# Editing a nanobody against a hemerythrin-like protein

The target is a hemerythrin-like domain-containing protein from Myxococcota.

Target sequence: MSRPEALALQRTLTRSYPDEVSVIQTYREQHRKALEIAERLVAASDAAEDAKATRRTLSELAGALRVHLAMEDRSLYPALAKHTDATIRGTATRFQKEMGGLSDALQDYSQRWTSTAIAGDWAGFRSETRAIVRALDERIRREERELYPLL

Starting nanobody, numbered sequentially like the target: QVQLVESGGGSVQAGGSLRLSCAASGYTGNLFNMGWFRQAPGKEREGVAALITIRSSTYYADSVKGRFTVSLDNAKNTVYLQMNSLKPEDTALYYCAAGSYKIGRVLGPEEYDYWGQGTQVTVSA

Modelled complex:
């Protein structure tokens, strides 16, 4: 493989195509929408008035994040772990180790907190909801502040 | 980079107590589970206690239930293992570990990505 061909291949692997920038803009919009739902869920947990309505808000958040986190965890992060730029590889690998558990934590949280469970323990639900939303908020901030600008 | 440094090991007679500390530096958000593991000479490393941070839940190996307590001081970013009623069979090198949240085996060493260097606990008869 000649030197020009090696450079072209490397650029293809590291940049792929303009759609990576478009994908990041899509992720930012998904982040904004997820945080709006999360704010409503925290407010509902504080009000402690309507477990069925609160469960519907929880399901809305879980649905919005299930697809988003799967795309990041199963597509974006593995691709970035193979990036030619060492800073991007290192940041992506570190973030996946540090925050890759959010999808599993969200799944467990959603399975535990049925409307009946919420009605039976608003204080526990409020506490765990705040912990989940804090983890989501931190992942979003770190991705948008520290990872996405490198791309 | 998460770095873990254990301290508090030492020698104690059976029936005694020790408190191990694990100072964490770097990112250790609430999606990290924290664990204590131990390895005696000639044996495999085994899970002793775990803290599921996002749920504030603790788990213990059967051999230490009622005697050991794991806790977290968020202000100091330090995980503790309080070990009471120590027995000679508790003699081992004790490791602190941290790993991202996963469904399932919280006492399995394969679930943890970051490890300290270990602190020795020796319990004499």

All structures and binding outcomes described here were computed rather than measured.

## The binder's CDR1 and CDR2 loops

The first variant combined p.Tyr27Lys and p.Phe32Asn in CDR1 and was strongly disfavored by the calculation relative to the starting design, which served as the reference. Tyr27 had lain against target Glu98, Met99, Glu138 and Arg142, hydrogen bonding to Glu138, while Phe32 had rested on target Lys97 and Glu98. The variant could not be placed reliably on the target. Losing two aromatic rings may have removed too much contact surface, though their separate effects were unknown.

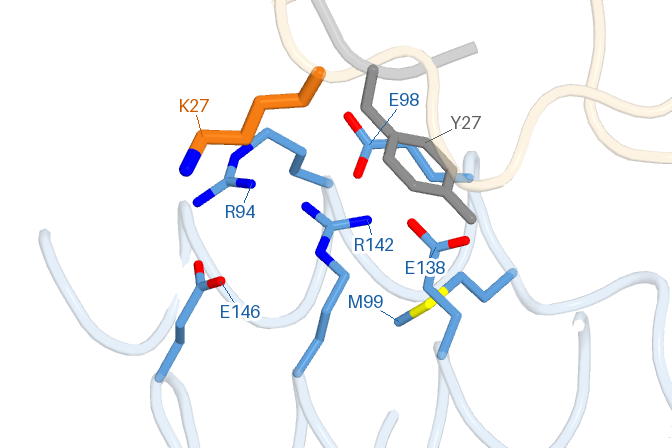
The p.Tyr27Lys edit overlaid on the earlier pose near target Glu98, Met99, Glu138 and Arg142, with the old side chain gray, the new one orange and target residues blue. Throughout, dashed lines are the polar contacts of just the one model drawn; only those that persist from model to model count as bonds in the text.

In CDR2, p.Arg55Gln was predicted to weaken binding greatly. Arg55 had touched target Arg112, placing two positive charges together, so a neutral glutamine might have offered relief. Instead, no dependable binding arrangement emerged. Proximity to a like charge was evidently not enough to make this arginine dispensable.

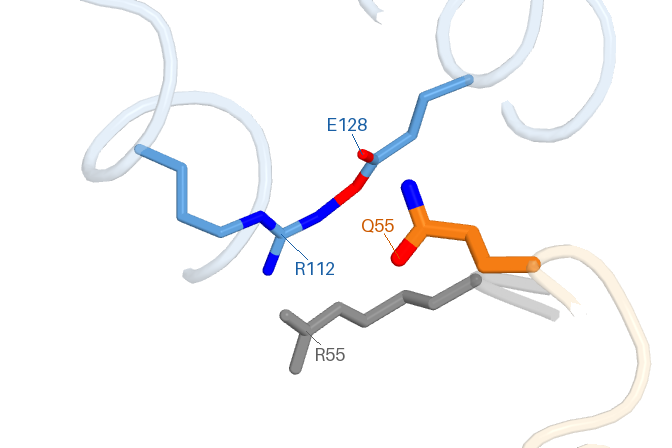
The p.Arg55Gln edit overlaid on the earlier pose beside target Arg112 and Glu128.

Pairing p.Gly29Ala in CDR1 with p.Asp113Asn in CDR3 gave a variant that was superior by the score. Gly29 had made no lasting contact, whereas Ala29 met target Arg134 and Glu138 and formed a backbone hydrogen bond to Glu138. Binder position 113 only grazed target Lys97, before and after.

The nanobody also shifted. Tyr27 left target Glu98 and moved its hydrogen bond from Glu138 to Glu146, and Thr28 gained a backbone bond to Glu138. Asn30 lost its bond to the target Ala131 backbone but reached Met99. Alanine is less flexible than glycine and may have steadied the loop, although neither edit was tested alone. This variant became the reference.

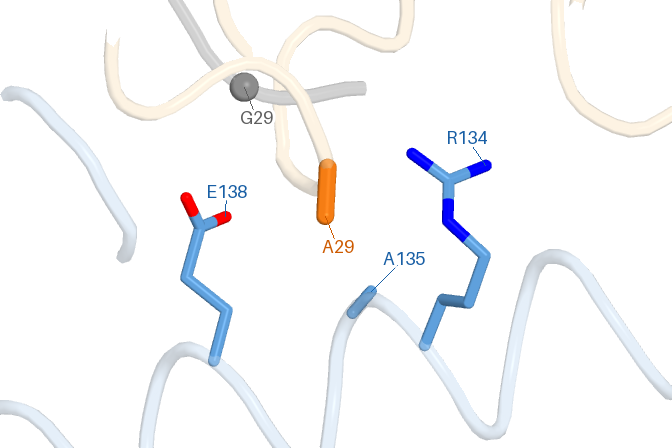
The p.Gly29Ala edit beside target Arg134, Ala135 and Glu138.

With p.Ala29Leu and p.Phe32Tyr, both in CDR1, the modelled interaction got weaker. Leu29 kept none of alanine's contacts. Phe32, which in the reference sat among target Gly101, Leu102, Ala105 and Ala135, gave way to a tyrosine lying against Glu98. The binder moved, and Thr28 and Asn30 lost hydrogen bonds to target Glu138 and Ala135, respectively. Leucine's bulk or a hydroxyl in a nonpolar patch could each have displaced the loop.

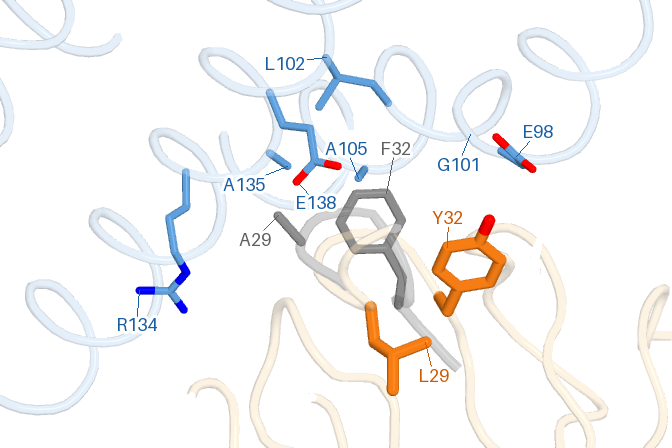
The p.Phe32Tyr and p.Ala29Leu edits with target Glu98, Gly101, Leu102, Ala105, Arg134, Ala135 and Glu138.

## CDR3 and the tip of CDR2

The CDR3 edit p.Gly104Arg was computed to be highly unfavorable. Neither residue made persistent contact with the target, yet the nanobody changed position. Tyr27 and Thr28 lost their bonds to target Glu146 and Glu138, and Ala29 left Arg134. The effect appeared indirect, perhaps reflecting how CDR3 folded in this particular sequence.

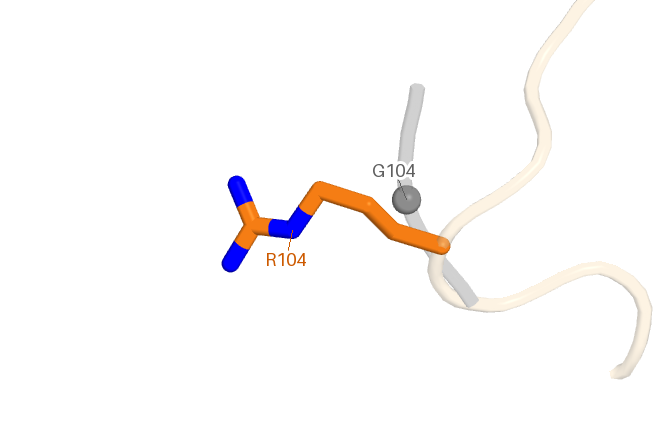
The p.Gly104Arg edit, with no target residue near enough to draw.

A variant carrying p.Ile54Asp and p.Arg55Thr in CDR2 was far inferior by the score. Ile54 had covered target Ala131 and Ile132, and Arg55 in this reference formed a salt bridge with target Asp108 while still touching Arg112. The new pair yielded no trustworthy placement. Aspartate is a poor chemical match for a nonpolar patch, but the simultaneous loss of arginine could have been enough.

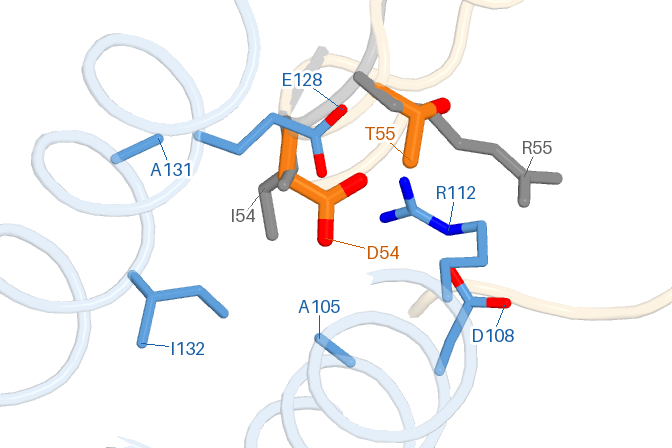
The p.Ile54Asp and p.Arg55Thr edits overlaid on the earlier pose near target Asp108, Arg112, Ala131 and Ile132.

Introducing p.Tyr114Pro at the end of CDR3 made the modelled interaction much weaker. Tyr114 had rested against target Glu98 and hydrogen bonded to it, whereas the proline variant's position on the target was uncertain. Proline lacks both the aromatic ring and the hydroxyl, and its constrained backbone may also have distorted the base of the loop.

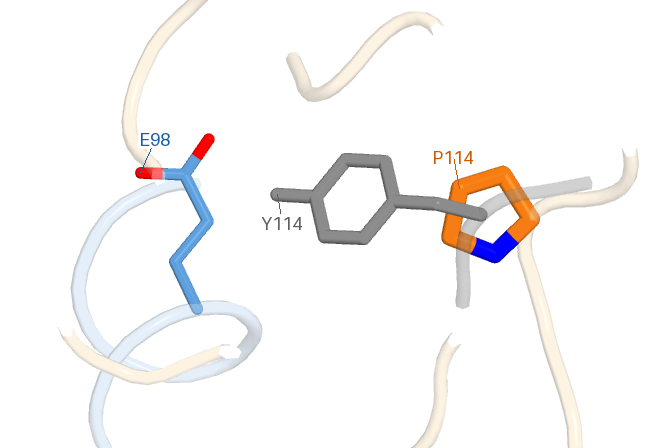
The p.Tyr114Pro edit beside target Glu98.

## Binder position 30 and the neighboring loops

The calculation strongly disfavored p.Asn30Val in CDR1. Asn30 had touched target Met99 and Ala135, bonded to the Ala135 backbone, and bonded to Glu138 through both its backbone and its side chain. Valine kept only the contact with Ala135, and neighboring Thr28 lost its bond to Glu138 too. Valine is similar in size but has no amide, suggesting that this position needed hydrogen bonding as well as fit.

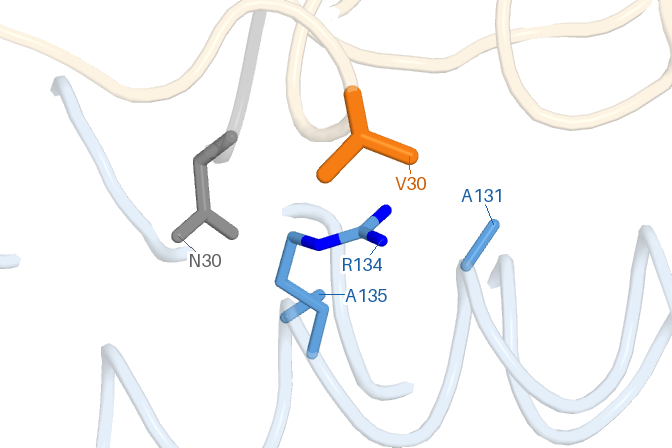
The p.Asn30Val edit near target Arg134 and Ala135, with the earlier binder overlaid on the new pose.

In CDR3, p.Gly108Ser was predicted to strengthen binding. Neither glycine nor serine consistently touched the target, so the contacts did not explain the gain. Serine may have restricted the loop's flexibility. The edit was carried forward in the new reference.

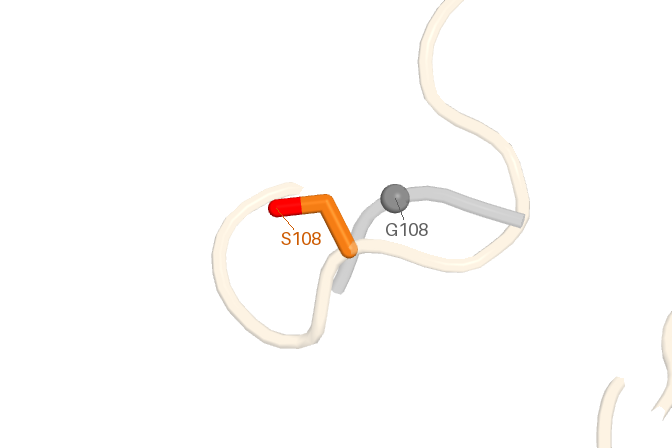
The p.Gly108Ser edit, with no target residue near enough to draw.

Together, p.Asn30Gly in CDR1 and p.Gly104Lys in CDR3 were computed to be very unfavorable. Gly30 lost all of asparagine's contacts, and Lys104, like the glycine before it, had no stable partner on the target. As the binder shifted, Tyr27 separated from target Glu138, Arg142 and Glu146. Loss of the amide was a plausible cause, but lysine could also have contributed.

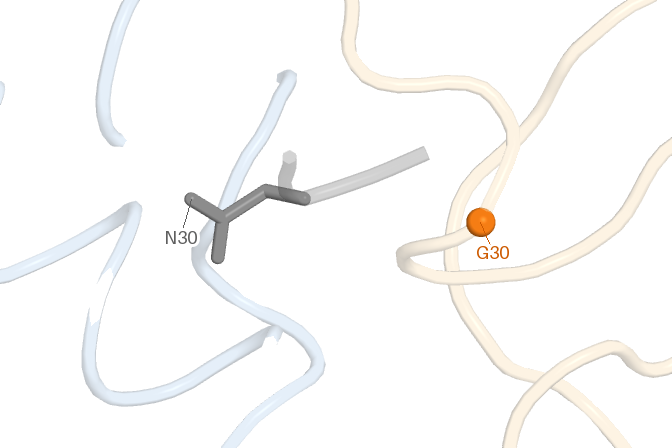
The p.Asn30Gly edit, with the earlier binder overlaid on the new pose and no target residue near enough to draw.

The CDR2 variant p.Arg55Phe was markedly inferior by the score. Arginine's salt bridge to target Asp108 and its contact with Arg112 gave way to a complex that could not be modelled convincingly. An aromatic ring thus substituted no better than glutamine had, hinting that arginine's charge or long, flexible reach mattered.

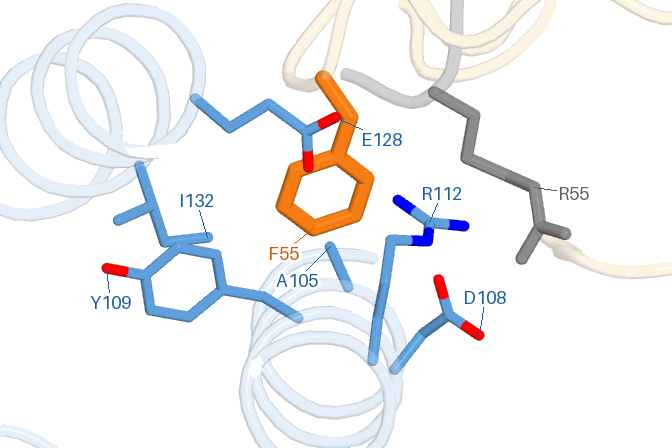
The p.Arg55Phe edit near target Asp108, Tyr109, Arg112 and Glu128.

Combining p.Thr28Asn and p.Asn30Met in CDR1 was predicted to weaken binding substantially. Thr28's backbone bond to target Glu138 was replaced by glancing contacts with Arg134 and Glu138. Met30 lay against target Ala131 and Arg134 without any of asparagine's hydrogen bonds. The binder moved and Ala29 lost its bond to Glu138 as well, so nonpolar contact apparently did not compensate for the polar network.

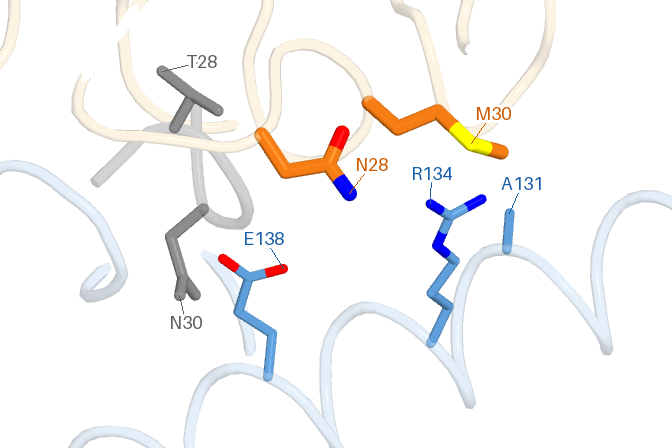
The p.Asn30Met and p.Thr28Asn edits near target Ala131, Arg134 and Glu138, with the earlier binder overlaid on the new pose.

When p.Ile52Asn in CDR2 accompanied p.Gly104Arg in CDR3, the modelled interaction got stronger. Neither position held a lasting target contact before or after. Elsewhere, binder Lys102 came to rest on target Asp104 and formed a salt bridge with Asp108, while Arg55 gave up its own bridge to that residue.

Arg104 had been strongly disfavored earlier, but it now had both Asn52 and Ser108 alongside it. The loops may have settled differently in this context, and neither edit could be credited separately. Both entered the reference.

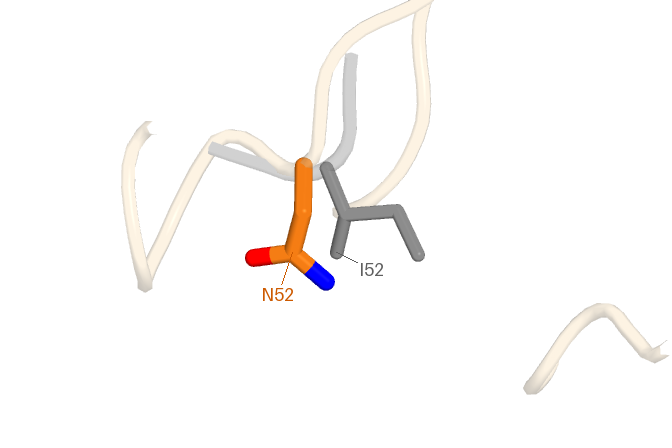
The p.Ile52Asn edit, with no target residue near enough to draw.

## CDR1 along the target helices

On its own, p.Phe32Leu made the modelled interaction far weaker. Phenylalanine had spanned target Gly101, Leu102, Ala105 and Ala135, but leucine only brushed Ala105. In CDR3, Ser100 and Tyr101 lost their hydrogen bonds to the backbones of target Lys97 and Gln96, and Lys102 lost its salt bridge. Small glycine and alanine residues leave room on a helix surface, which a broad nonpolar ring probably filled better than leucine.

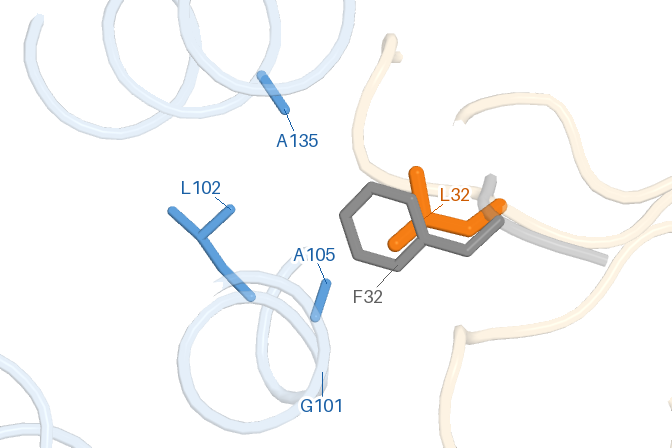
The p.Phe32Leu edit among target Gly101, Leu102, Ala105 and Ala135.

The edit p.Thr28Val, which exchanged a hydroxyl for a methyl group, was disfavored by the calculation. Both residues made the same backbone hydrogen bond to target Glu138, leaving the decline unexplained by contacts.

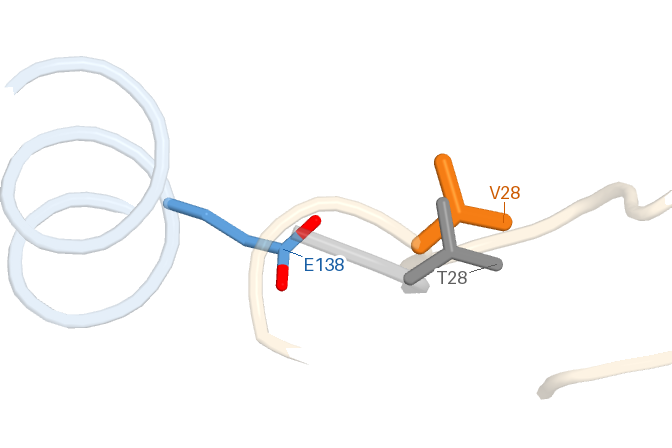
The p.Thr28Val edit beside target Glu138.

The pair p.Asn30Ile in CDR1 and p.Tyr101Phe in CDR3 was far inferior by the score. Ile30 touched only target Glu98, abandoning the bonds to Ala135 and Glu138. Tyr101 had bonded to the target Gln96 backbone and lain across Lys97, Gly100 and Gly101, while Phe101 retained just Lys97. Each edit removed a hydrogen-bonding group, so either could have contributed.

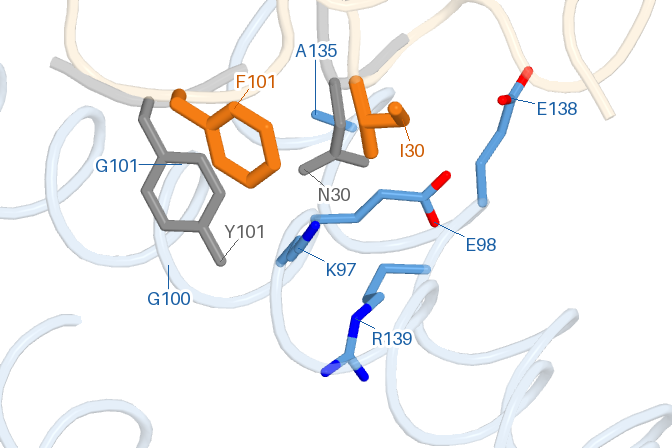
The p.Asn30Ile and p.Tyr101Phe edits near target Lys97, Glu98, Gly100, Gly101, Ala135 and Glu138.

For p.Tyr27Arg with p.Asn30Tyr, the calculation predicted much weaker binding. Arg27 replaced tyrosine's hydrogen bond to target Glu146 with a salt bridge, but sat against the like charge of Arg142. Tyr30 spread over target Glu98, Met99, Leu102, Ala135, Glu138 and Arg139, keeping the bond to the Ala135 backbone. However, binder positions 28, 29 and 30 all lost their bonds to Glu138. The broader contact apparently did not offset that loss or the possible charge repulsion.

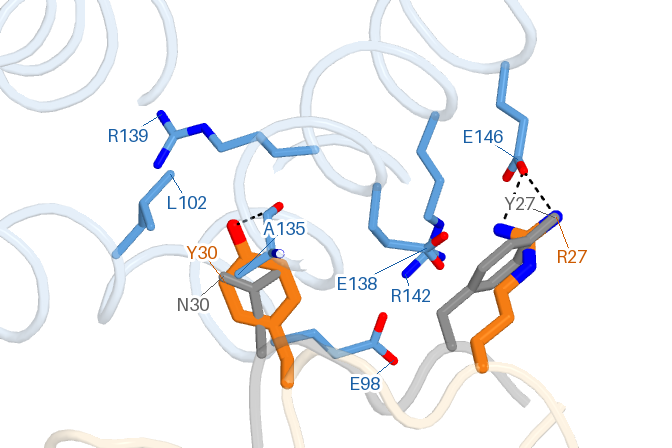
The p.Asn30Tyr and p.Tyr27Arg edits near target Glu98, Leu102, Ala135, Glu138, Arg139, Arg142 and Glu146.

A variant with p.Ala29Asn and p.Phe32Leu was heavily disfavored by the calculation. Asn29 preserved alanine's contacts and added a side-chain bond to target Glu138, while Asn30 lost its own. Leu32 only skimmed target Gly101 and Ala105. Since p.Phe32Leu alone had already caused a large decline, the value of Asn29 remained unclear.

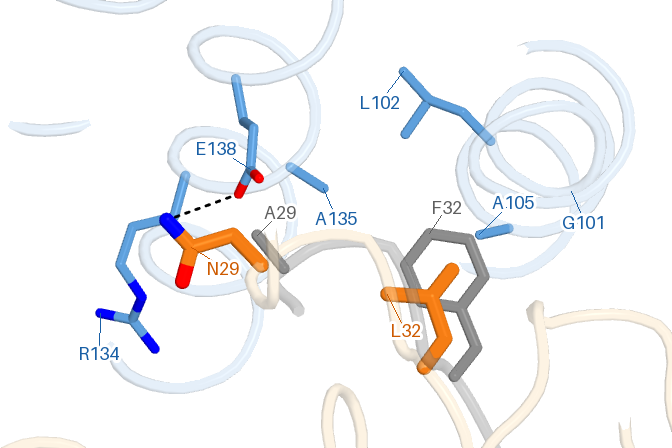
The p.Ala29Asn and p.Phe32Leu edits near target Gly101, Leu102, Ala105, Arg134, Ala135 and Glu138.

## The interface as a whole

The best design overall carried p.Gly29Ala, p.Ile52Asn, p.Gly104Arg, p.Gly108Ser and p.Asp113Asn. It was far superior to the start by the score, and its interface was modelled with confidence.

Final sequence: QVQLVESGGGSVQAGGSLRLSCAASGYTANLFNMGWFRQAPGKEREGVAALNTIRSSTYYADSVKGRFTVSLDNAKNTVYLQMNSLKPEDTALYYCAAGSYKIRRVLSPEEYNYWGQGTQVTVSA

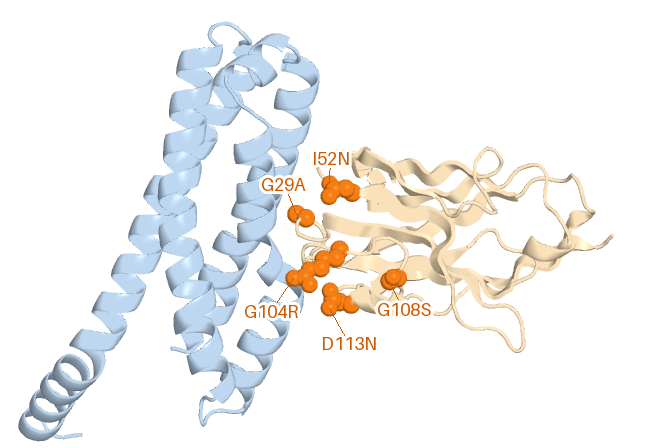
The final complex, with the target pale blue, the binder pale orange and side chains that differ from the start as orange spheres.

The predictions favored a CDR1 wrapped around target Glu138, with backbone hydrogen bonds from Thr28, Ala29 and Asn30. They preferred a small amide at binder position 30, also bonding to the target Ala135 backbone, and a nonpolar aromatic ring at position 32 over target Gly101, Leu102, Ala105 and Ala135. Tyr27 extended this surface to target Arg142 and Glu146.

In CDR2, the favored design kept hydrophobic Ile54 against target Ala131 and Ile132. It also kept Arg55, which no tested replacement matched, even though its salt bridge was absent from the final model. In CDR3, Ser100 and Tyr101 bonded to the target backbone at Lys97 and Gln96, positively charged Lys102 paired with target Asp108, and Tyr114 lay against target Lys97.

The calculations argued against replacing Asn30 or Arg55, shrinking Phe32, or introducing valine at binder position 28 or proline at 114. They favored some edits away from direct contact, but these could depend on the surrounding sequence, and added contacts were not favored where the hydrogen bonds to target Glu138 were lost.